The target is a heme-binding protein, or possibly one domain of it, from a Gammaproteobacteria bacterium. Its binding site spans several helices and nearby loops, and the binder is a nanobody of 115 residues.

Target sequence: MKYKTGYLALIAALHLLFPMQFSYAQSMRPTLDSDAAQTIIEACKQKALENDWKMAIAIYDDRATLMAFLRMDGVKTGNVRIALLKAEAAASYGRPTKLWAERAEKNPAYLGLPAFPGFGGGEAIFTSDGTLLGGVGVSGSSDSNDAACAQAGILAAELQFQTN

Starting nanobody: QVQLQESGGGLVQAGGSLRLSCAVSGITVSTADMYWYRQAPGKQRELVAIILVGGETLYADSAKGRFTISRDNTKNTVYLQMDNLKPEDTAVYYCNAYYDDTNYWGQGTQVTVSS

In silico complex, binder last:
């Protein structure tokens, strides 16, 4: 049949002229590595030493799982757990924990969210192009000092805590 | 409406100084974390300095020891004092405020450092 042969040739020619685009069932993304986590901890520790702060410092990855932790000598036991909660919240929601403290003032129901400390001192970690890598949680001083320690760590790792 | 307006840029010789100002309206500067960024031609915008609500300051390595961020609550203004300027400091400098999950940006002020 003349149409059957011509039709098969047209279909084959179409496949040759328009290469099939493949999509993958998975995506590739950067992840936080342990060297970056250690850099963050060490820089926050040095900031704390310069200011006579005693800090608990927790690093979580983008799956909200602990990667690294430092308890500086003299930090109070309650601050250890708070640092862990701040890191988990920042990693889970991709936002500074200060935001939720501000929102909880207007609506206390925010305090009931999972992994939601109502305190500043948790900072999200991003690549330069805005990919979430995890979170830093710091506790041992005021909320602002805790955030300063976390941000100092992220800067030293050449990462971002803010996206544009 | 939150608005930021930078000023104080210009042409300066290497080793010189400039003071940038960021006039803020719509919020009180002491209630927001305030930032200076810069962007050189063909480069990504990079952080320069931070002043947090609590008054703590942070600097990028390229700025440490040469630049000082400060704020004046009576004028609702943030400053960047830039000393010992180098040609590599040539950029548009932007003031930024992070407030209520929103970034507010000024229009930028050009700083040009000649050798």
């Amino acid at each position: 049949m003349k149409y059957k042969t011509g039709y098969l040739a047209l279909i084959a020619a179409l496949h040759l002229l328009f290469p099939m685009q493949f999509s993958y069932a998975q995506s590739m993304r950067p992840t936080l590595d342990s060297d970056a986590a250690q850099t963050i901890i060490e820089a926050c520790k040095q900031k704390a030493l310069e200011n006579d702060w005693k800090m608990a410092i927790a690093i979580y990855d983008d799956r909200a799982t602990l990667m690294a932790f430092l308890r500086m000598d003299g930090v109070k036991t309650g601050n250890v757990r708070i640092a862990l909660l701040k890191a988990e919240a920042a990693a889970s929601y991709g936002r500074p924990t200060k935001l939720w403290a501000e929102r909880a003032e207007k609506n206390p129901a925010y305090l009931g969210l999972p992994a939601f400390p109502g305190f500043g001192g948790g900072e999200a970690i991003f690549t330069s192009d805005g990919t979430l890598l995890g979170g830093v949680g710091v506790s041992g001083s005021s909320d602002s000092n805790d955030a300063a320690c976390a941000q100092a760590g992220i800067l030293a790792a050449e990462l971002q805590f803010q996206t544009n | 409406q939150v608005q930021l307006q930078e000023s104080g840029g210009g042409l300066v010789q290497a080793g010189g100084s400039l003071r940038l100002s960021c006039a803020v309206s719509g919020i009180t500067v002491s209630t927001a974390d305030m930032y200076w960024y810069r962007q050189a031609p063909g480069k990504q915008r990079e952080l320069v300095a931070i002043i947090l609500v609590g008054g703590e300051t942070l600097y990028a390595d390229s700025a440490k020891g040469r630049f000082t961020i400060s704020r004046d609550n009576t004028k609702n203004t943030v400053y960047l004092q830039m000393d010992n300027l180098k040609p590599e400091d040539t950029a548009v400098y932007y003031c930024n405020a992070y407030y209520d999950d929103t970034n507010y940006w000024g229009q930028g002020t050009q700083v040009t450092v000649s050798s």

Every structure here is computed, and every outcome is inferred from those structures rather than measured. Each candidate changes the template, meaning the best nanobody so far, and is compared with it. Numbering runs sequentially along each chain instead of following an antibody scheme.

Problem: A colleague thinks that changing Tyr98 to Met, in CDR3, weakens predicted binding. Do you agree?

Solution: Yes, it is predicted to weaken. The tyrosine rests against target Pro96, while the methionine candidate cannot be placed reliably on the target. A flat aromatic ring probably suits proline better than a flexible chain does.

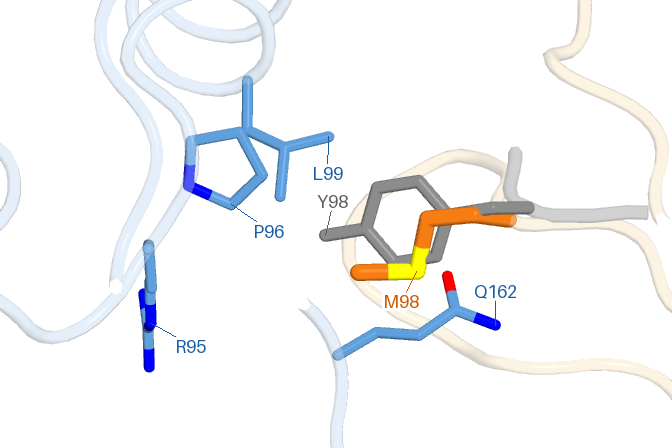
Tyr98 to Met near target Arg95, Pro96, Leu99 and Gln162, with the old side chain gray, the new one orange and the target blue. Only one of the repeated predictions is pictured each time, with dashes for its possible hydrogen bonds; a bond that most other predictions lack is treated as absent in the text.

Problem: Assume Tyr35 to Arg is introduced in CDR1. Is binding predicted to drop?

Solution: No, it is predicted to rise. Tyrosine lies against target Phe161 and Gln162. Arginine gives up the former but adds a hydrogen bond to the latter, and binder Leu52 gains contact with target Ala147. These gains may outweigh the lost aromatic contact. This candidate becomes the template.

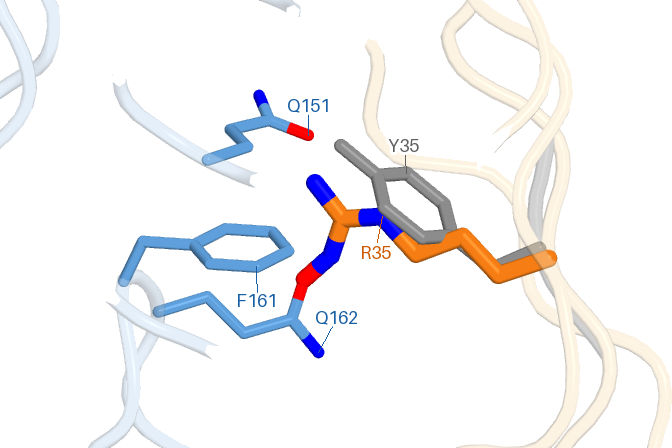
Tyr35 to Arg, with target Gln151, Phe161 and Gln162.

Problem: Does Leu52 to Thr, in CDR2, leave predicted binding better or worse?

Solution: Far worse. Leucine covers target Ala147 and Ala148, and with threonine the model finds no dependable arrangement. Threonine is shorter and branches right beside the backbone, a shape that may fit this patch poorly.

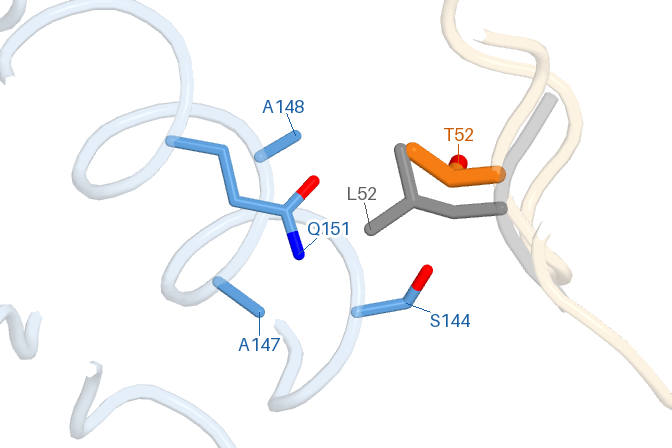
Leu52 to Thr, with target Ser144, Ala147, Ala148 and Gln151.

Problem: Would Val53 to Asp, also in CDR2, strengthen the modelled grip?

Solution: Yes, greatly. Valine only grazes target Lys98, whereas aspartate forms a salt bridge with it and a hydrogen bond to target Ser144. The backbone of binder Thr31 also gains a hydrogen bond to that lysine. A polar group seems to satisfy partners that valine leaves unused. This candidate is the new template.

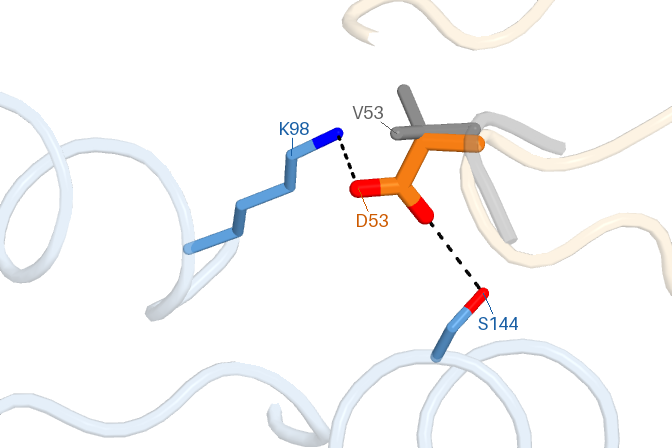
Val53 to Asp, with target Lys98 and Ser144.

Problem: Is predicted binding up, down or flat after Leu58 to Phe in CDR2?

Solution: Down, by a wide margin. Leucine nestles among target Lys47, Gln151, Ala152 and Leu155, but the phenylalanine candidate has no trustworthy placement. Both side chains are hydrophobic, so the likely trouble is a rigid ring too large for the space.

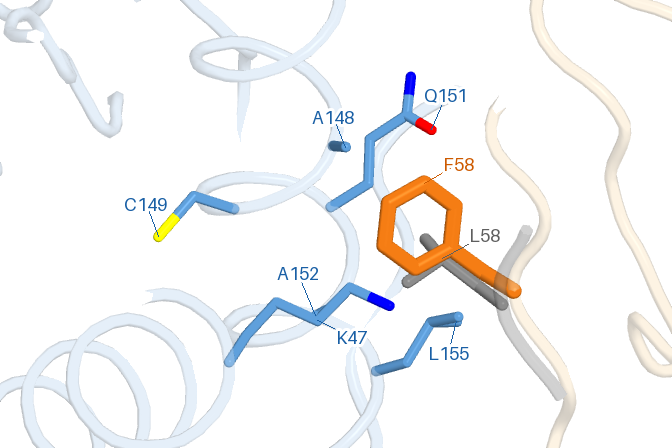
Leu58 to Phe, with target Lys47, Ala148, Gln151, Ala152 and Leu155.

Problem: What does Asp101 to Ser, in CDR3, do to the computed strength of the complex?

Solution: It weakens it greatly. Aspartate sits against target Arg95 and Leu99 and forms a salt bridge with the arginine, while serine merely brushes this area. Binder Thr31 loses its hydrogen bond, and binder Leu58 loses contact with target Lys47. A new salt bridge from binder Asp100 to target Lys106 does not compensate, suggesting that the original charge pair is an anchor.

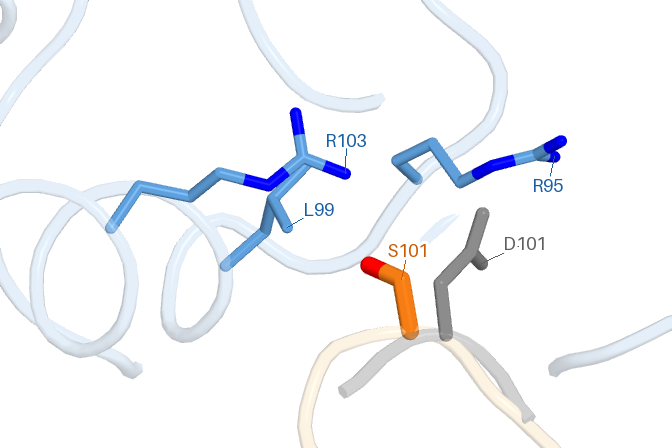
Asp101 to Ser, with target Arg95, Leu99 and Arg103.

Problem: Your colleague expects poorer binding from combining Leu58 to Phe, Tyr98 to Leu and Asp101 to Ser. Does the prediction agree?

Solution: Yes, predicted binding is far poorer. The candidate replaces the side chains that meet target Ala152, Pro96 and Arg95, and no convincing complex emerges. The changes at 58 and 101 each do harm alone, so the part played by Leu98 is unknown.

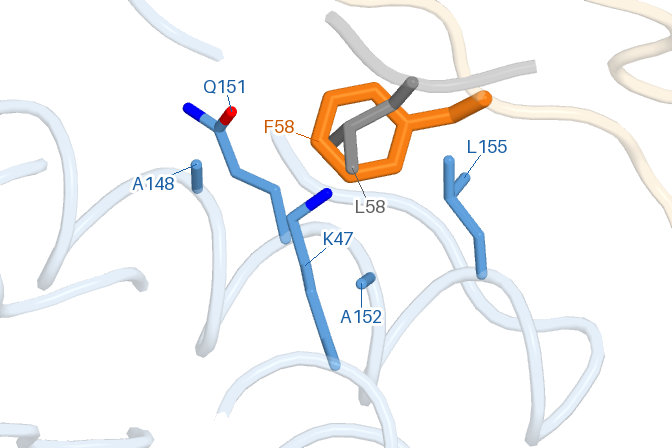
Leu58 to Phe, with target Lys47, Ala148, Gln151, Ala152 and Leu155.

Problem: Suppose we change Asp101 to Trp. Is binding predicted to fall?

Solution: Yes, steeply. Tryptophan cannot form aspartate's salt bridge to target Arg95, and the model no longer settles on a pose. Since small serine and large tryptophan both fare badly, the missing negative charge is the likeliest common cause.

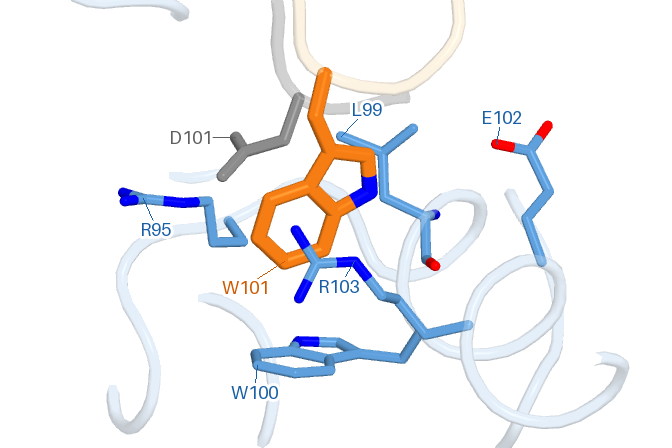
Asp101 to Trp, with target Arg95, Leu99, Trp100, Glu102 and Arg103.

Problem: Tell me whether Asp33 to Phe, in CDR1, leaves modelled binding better or worse.

Solution: Much worse. Aspartate forms a salt bridge with target Lys98, and with phenylalanine the nanobody's position becomes uncertain. A bulky, nonpolar ring may crowd the polar contacts around that lysine.

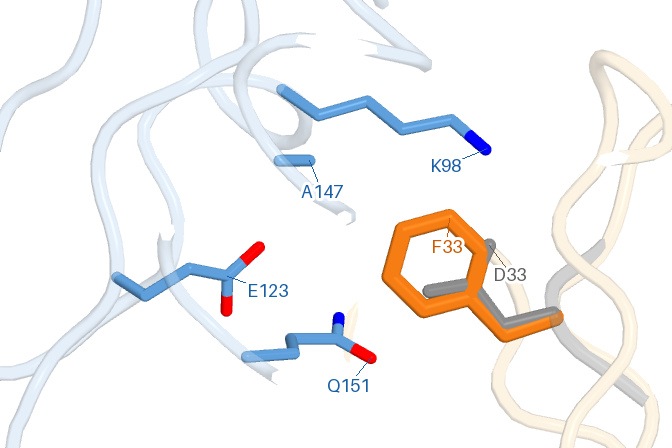
Asp33 to Phe laid onto the template's pose, with target Lys98, Glu123, Ala147 and Gln151.

Problem: Would Asn103 to Asp, in CDR3, tighten the predicted grip?

Solution: No, it loosens it. In this template the asparagine only skims target Gln162 and Thr163, and aspartate keeps just a faint touch on the glutamine. So small a difference in contacts does not explain the loss.

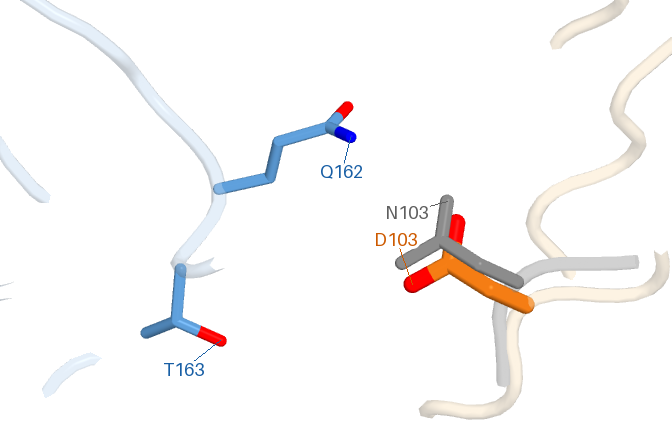
Asn103 to Asp, with target Gln162 and Thr163.

Problem: After Leu52 to Asn, is computed binding up, down or flat?

Solution: Flat. Asparagine trades leucine's contact with target Ala147 and Ala148 for a hydrogen bond to the backbone of target Ser144, and binder Tyr98 picks up target Gln162. Asparagine branches at the same point as leucine, unlike threonine, so shape may matter more here than hydrophobicity. The template keeps Leu52.

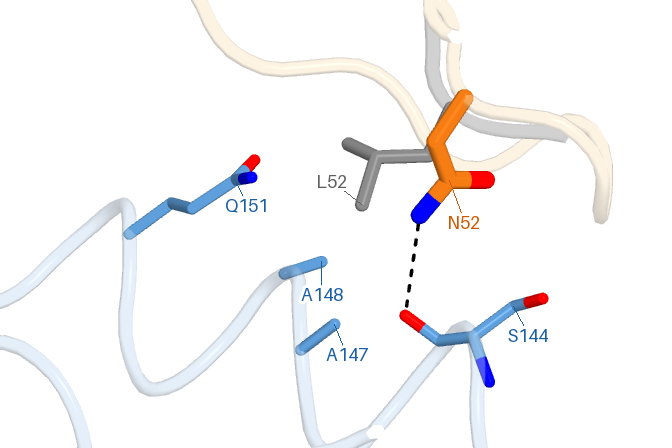
Leu52 to Asn, with target Ser144, Ala147, Ala148 and Gln151.

Problem: What does Asp53 to Thr do to the predicted strength of the complex?

Solution: It weakens it. Threonine offers target Lys98 a hydrogen bond in place of the salt bridge, but the bond to target Ser144 disappears, as does the one from binder Thr31. A single hydroxyl apparently cannot sustain the whole network.

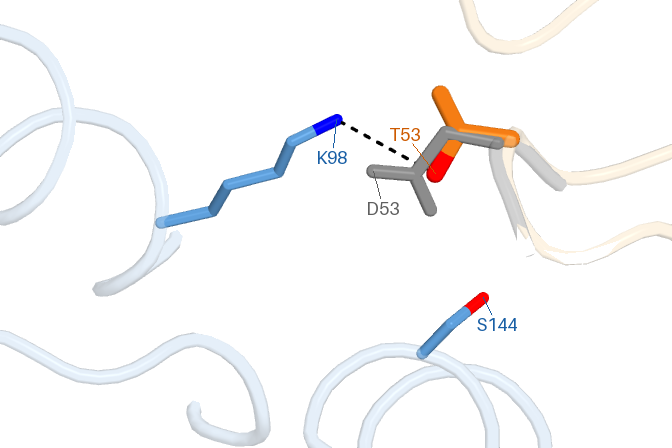
Asp53 to Thr, with target Lys98 and Ser144.

Problem: A colleague suspects that Asp53 to Leu lowers predicted binding. What is your opinion?

Solution: The model agrees, and the drop is large. Leucine leans on target Lys98 but makes neither the salt bridge nor the hydrogen bond to target Ser144, and binder Thr31 again loses its bond. Nonpolar contact alone seems a poor substitute.

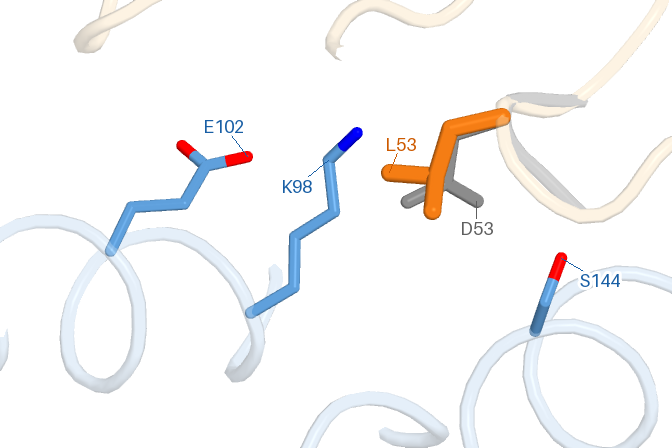
Asp53 to Leu, with target Lys98, Glu102 and Ser144.

Problem: Assume Asp33 to Asn, Arg35 to Tyr and Tyr99 to Val are introduced together. Is binding predicted to drop?

Solution: No, it is predicted to rise. Asn33 stays against target Lys98 without the salt bridge. The restored Tyr35 gives up arginine's hydrogen bond to target Gln162, but lies against that residue and target Phe161 and bonds to target Gln151. Val99, in CDR3, has no lasting contact, where tyrosine only grazed target Glu102.

Elsewhere, binder Asn96 gains a hydrogen bond to target Gln162, and binder Leu58 exchanges target Leu155 for Ala148. No single change can take the credit, and all three enter the template.

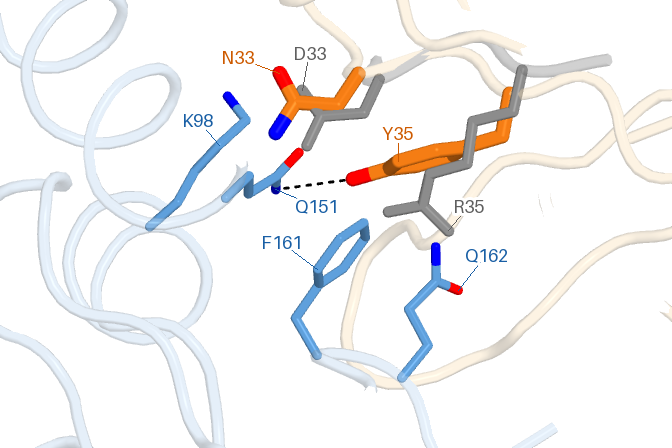
Arg35 to Tyr and Asp33 to Asn, with target Lys98, Gln151, Phe161 and Gln162.

Problem: In this template, does Asp53 to Val leave predicted binding better or worse?

Solution: Far worse. The salt bridge to target Lys98 and the hydrogen bond to target Ser144 fade to glancing touches, and binder Leu52 slips off target Ala147. Restoring the starting residue supports the idea that this position needs a polar group.

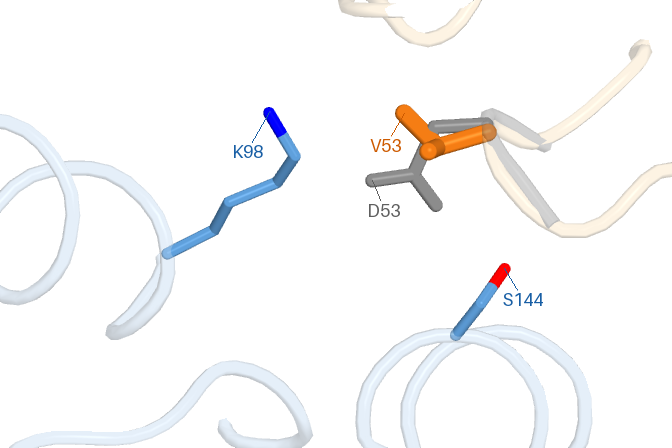
Asp53 to Val, with target Lys98 and Ser144.

Problem: Would Asn33 to Asp, Leu52 to Ile and Glu56 to His together strengthen the modelled grip?

Solution: No, they weaken it severely, leaving no reliable pose. In the template, Asn33 meets target Lys98 and Leu52 covers target Ala147 and Ala148. Glu56, in CDR2, lies against target Lys47, Trp53 and Ala148, forming a salt bridge with the lysine. Histidine removes that negative charge, and isoleucine branches beside the backbone as threonine does. Either could matter, but the changes cannot be separated.

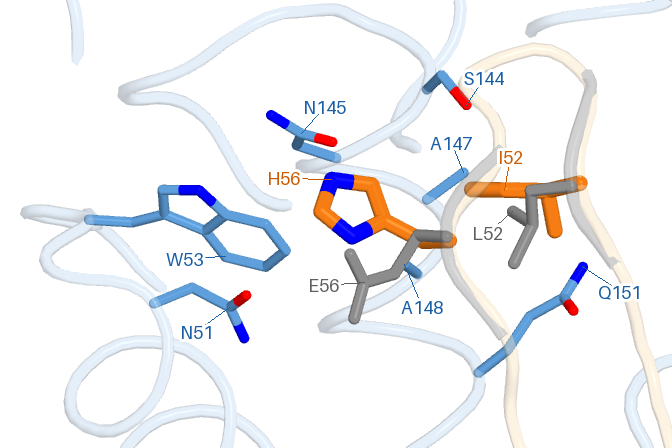
Glu56 to His and Leu52 to Ile laid onto the template's pose, with target Trp53, Ser144, Ala147 and Ala148.

Problem: Up, down or flat: where does predicted binding go after Asp53 to Asn?

Solution: It stays about flat. Asparagine loses the salt bridge but remains against target Lys98 and keeps the hydrogen bond to target Ser144. Aspartate's shape and hydrogen bonding therefore seem more important than its charge. The template keeps Asp53.

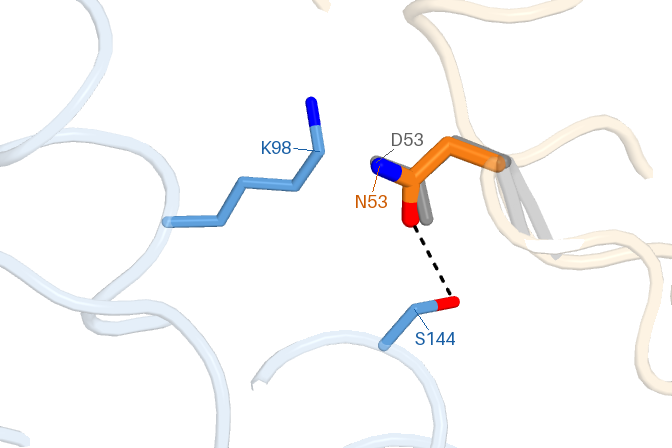
Asp53 to Asn, with target Lys98 and Ser144.

Problem: What do Tyr59 to Ile, Asn96 to Lys and Asn103 to Leu together do to the computed strength of the complex?

Solution: They weaken it greatly, and the candidate cannot be positioned with confidence. In the template, Tyr59 in CDR2 only brushes target Leu155, and Asn103 only brushes target Gln162. Asn96, in CDR3, hydrogen-bonds to that glutamine, so its replacement by a long, charged lysine is a plausible but unproven cause.

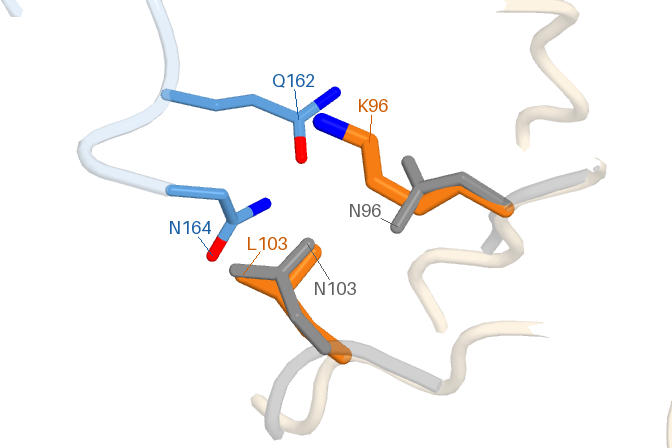
Asn103 to Leu and Asn96 to Lys laid onto the template's pose, with target Gln162 and Asn164.

The best design overall carries three changes from the start: Asp33 to Asn, Val53 to Asp and Tyr99 to Val. It is predicted to bind far better than the starting nanobody, with a confidently modelled interface.

Final nanobody: QVQLQESGGGLVQAGGSLRLSCAVSGITVSTANMYWYRQAPGKQRELVAIILDGGETLYADSAKGRFTISRDNTKNTVYLQMDNLKPEDTAVYYCNAYVDDTNYWGQGTQVTVSS

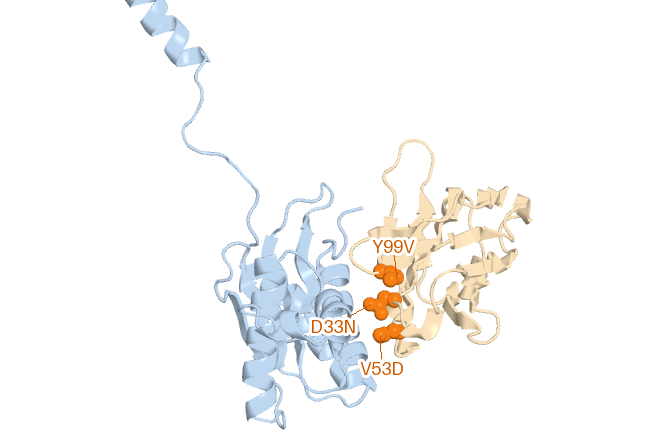
The whole final complex, with the target pale blue, the binder pale orange and the side chains that differ from the start as orange spheres.

Against this target, the predictions favor aspartate or asparagine at binder position 53, reaching target Lys98 and Ser144, and aspartate at 101, paired with target Arg95. They also favor a small polar residue at 33, leucine or asparagine at 52, leucine at 58 against the helix bearing target Ala152, and tyrosine at 98 against target Pro96.

Around target Gln162, the best model uses binder Tyr35, Tyr37 and Asn96, though the preference for tyrosine or arginine at 35 may depend on other positions. It also pairs binder Glu56 with target Lys47 and sets binder Leu47 and Ile50 against target Phe161, contacts never tested individually.

The predictions argue against phenylalanine at 33 or 58, threonine at 52, methionine at 98 and aspartate at 103, and against threonine or nonpolar side chains at 53 and any loss of the negative charge at 101.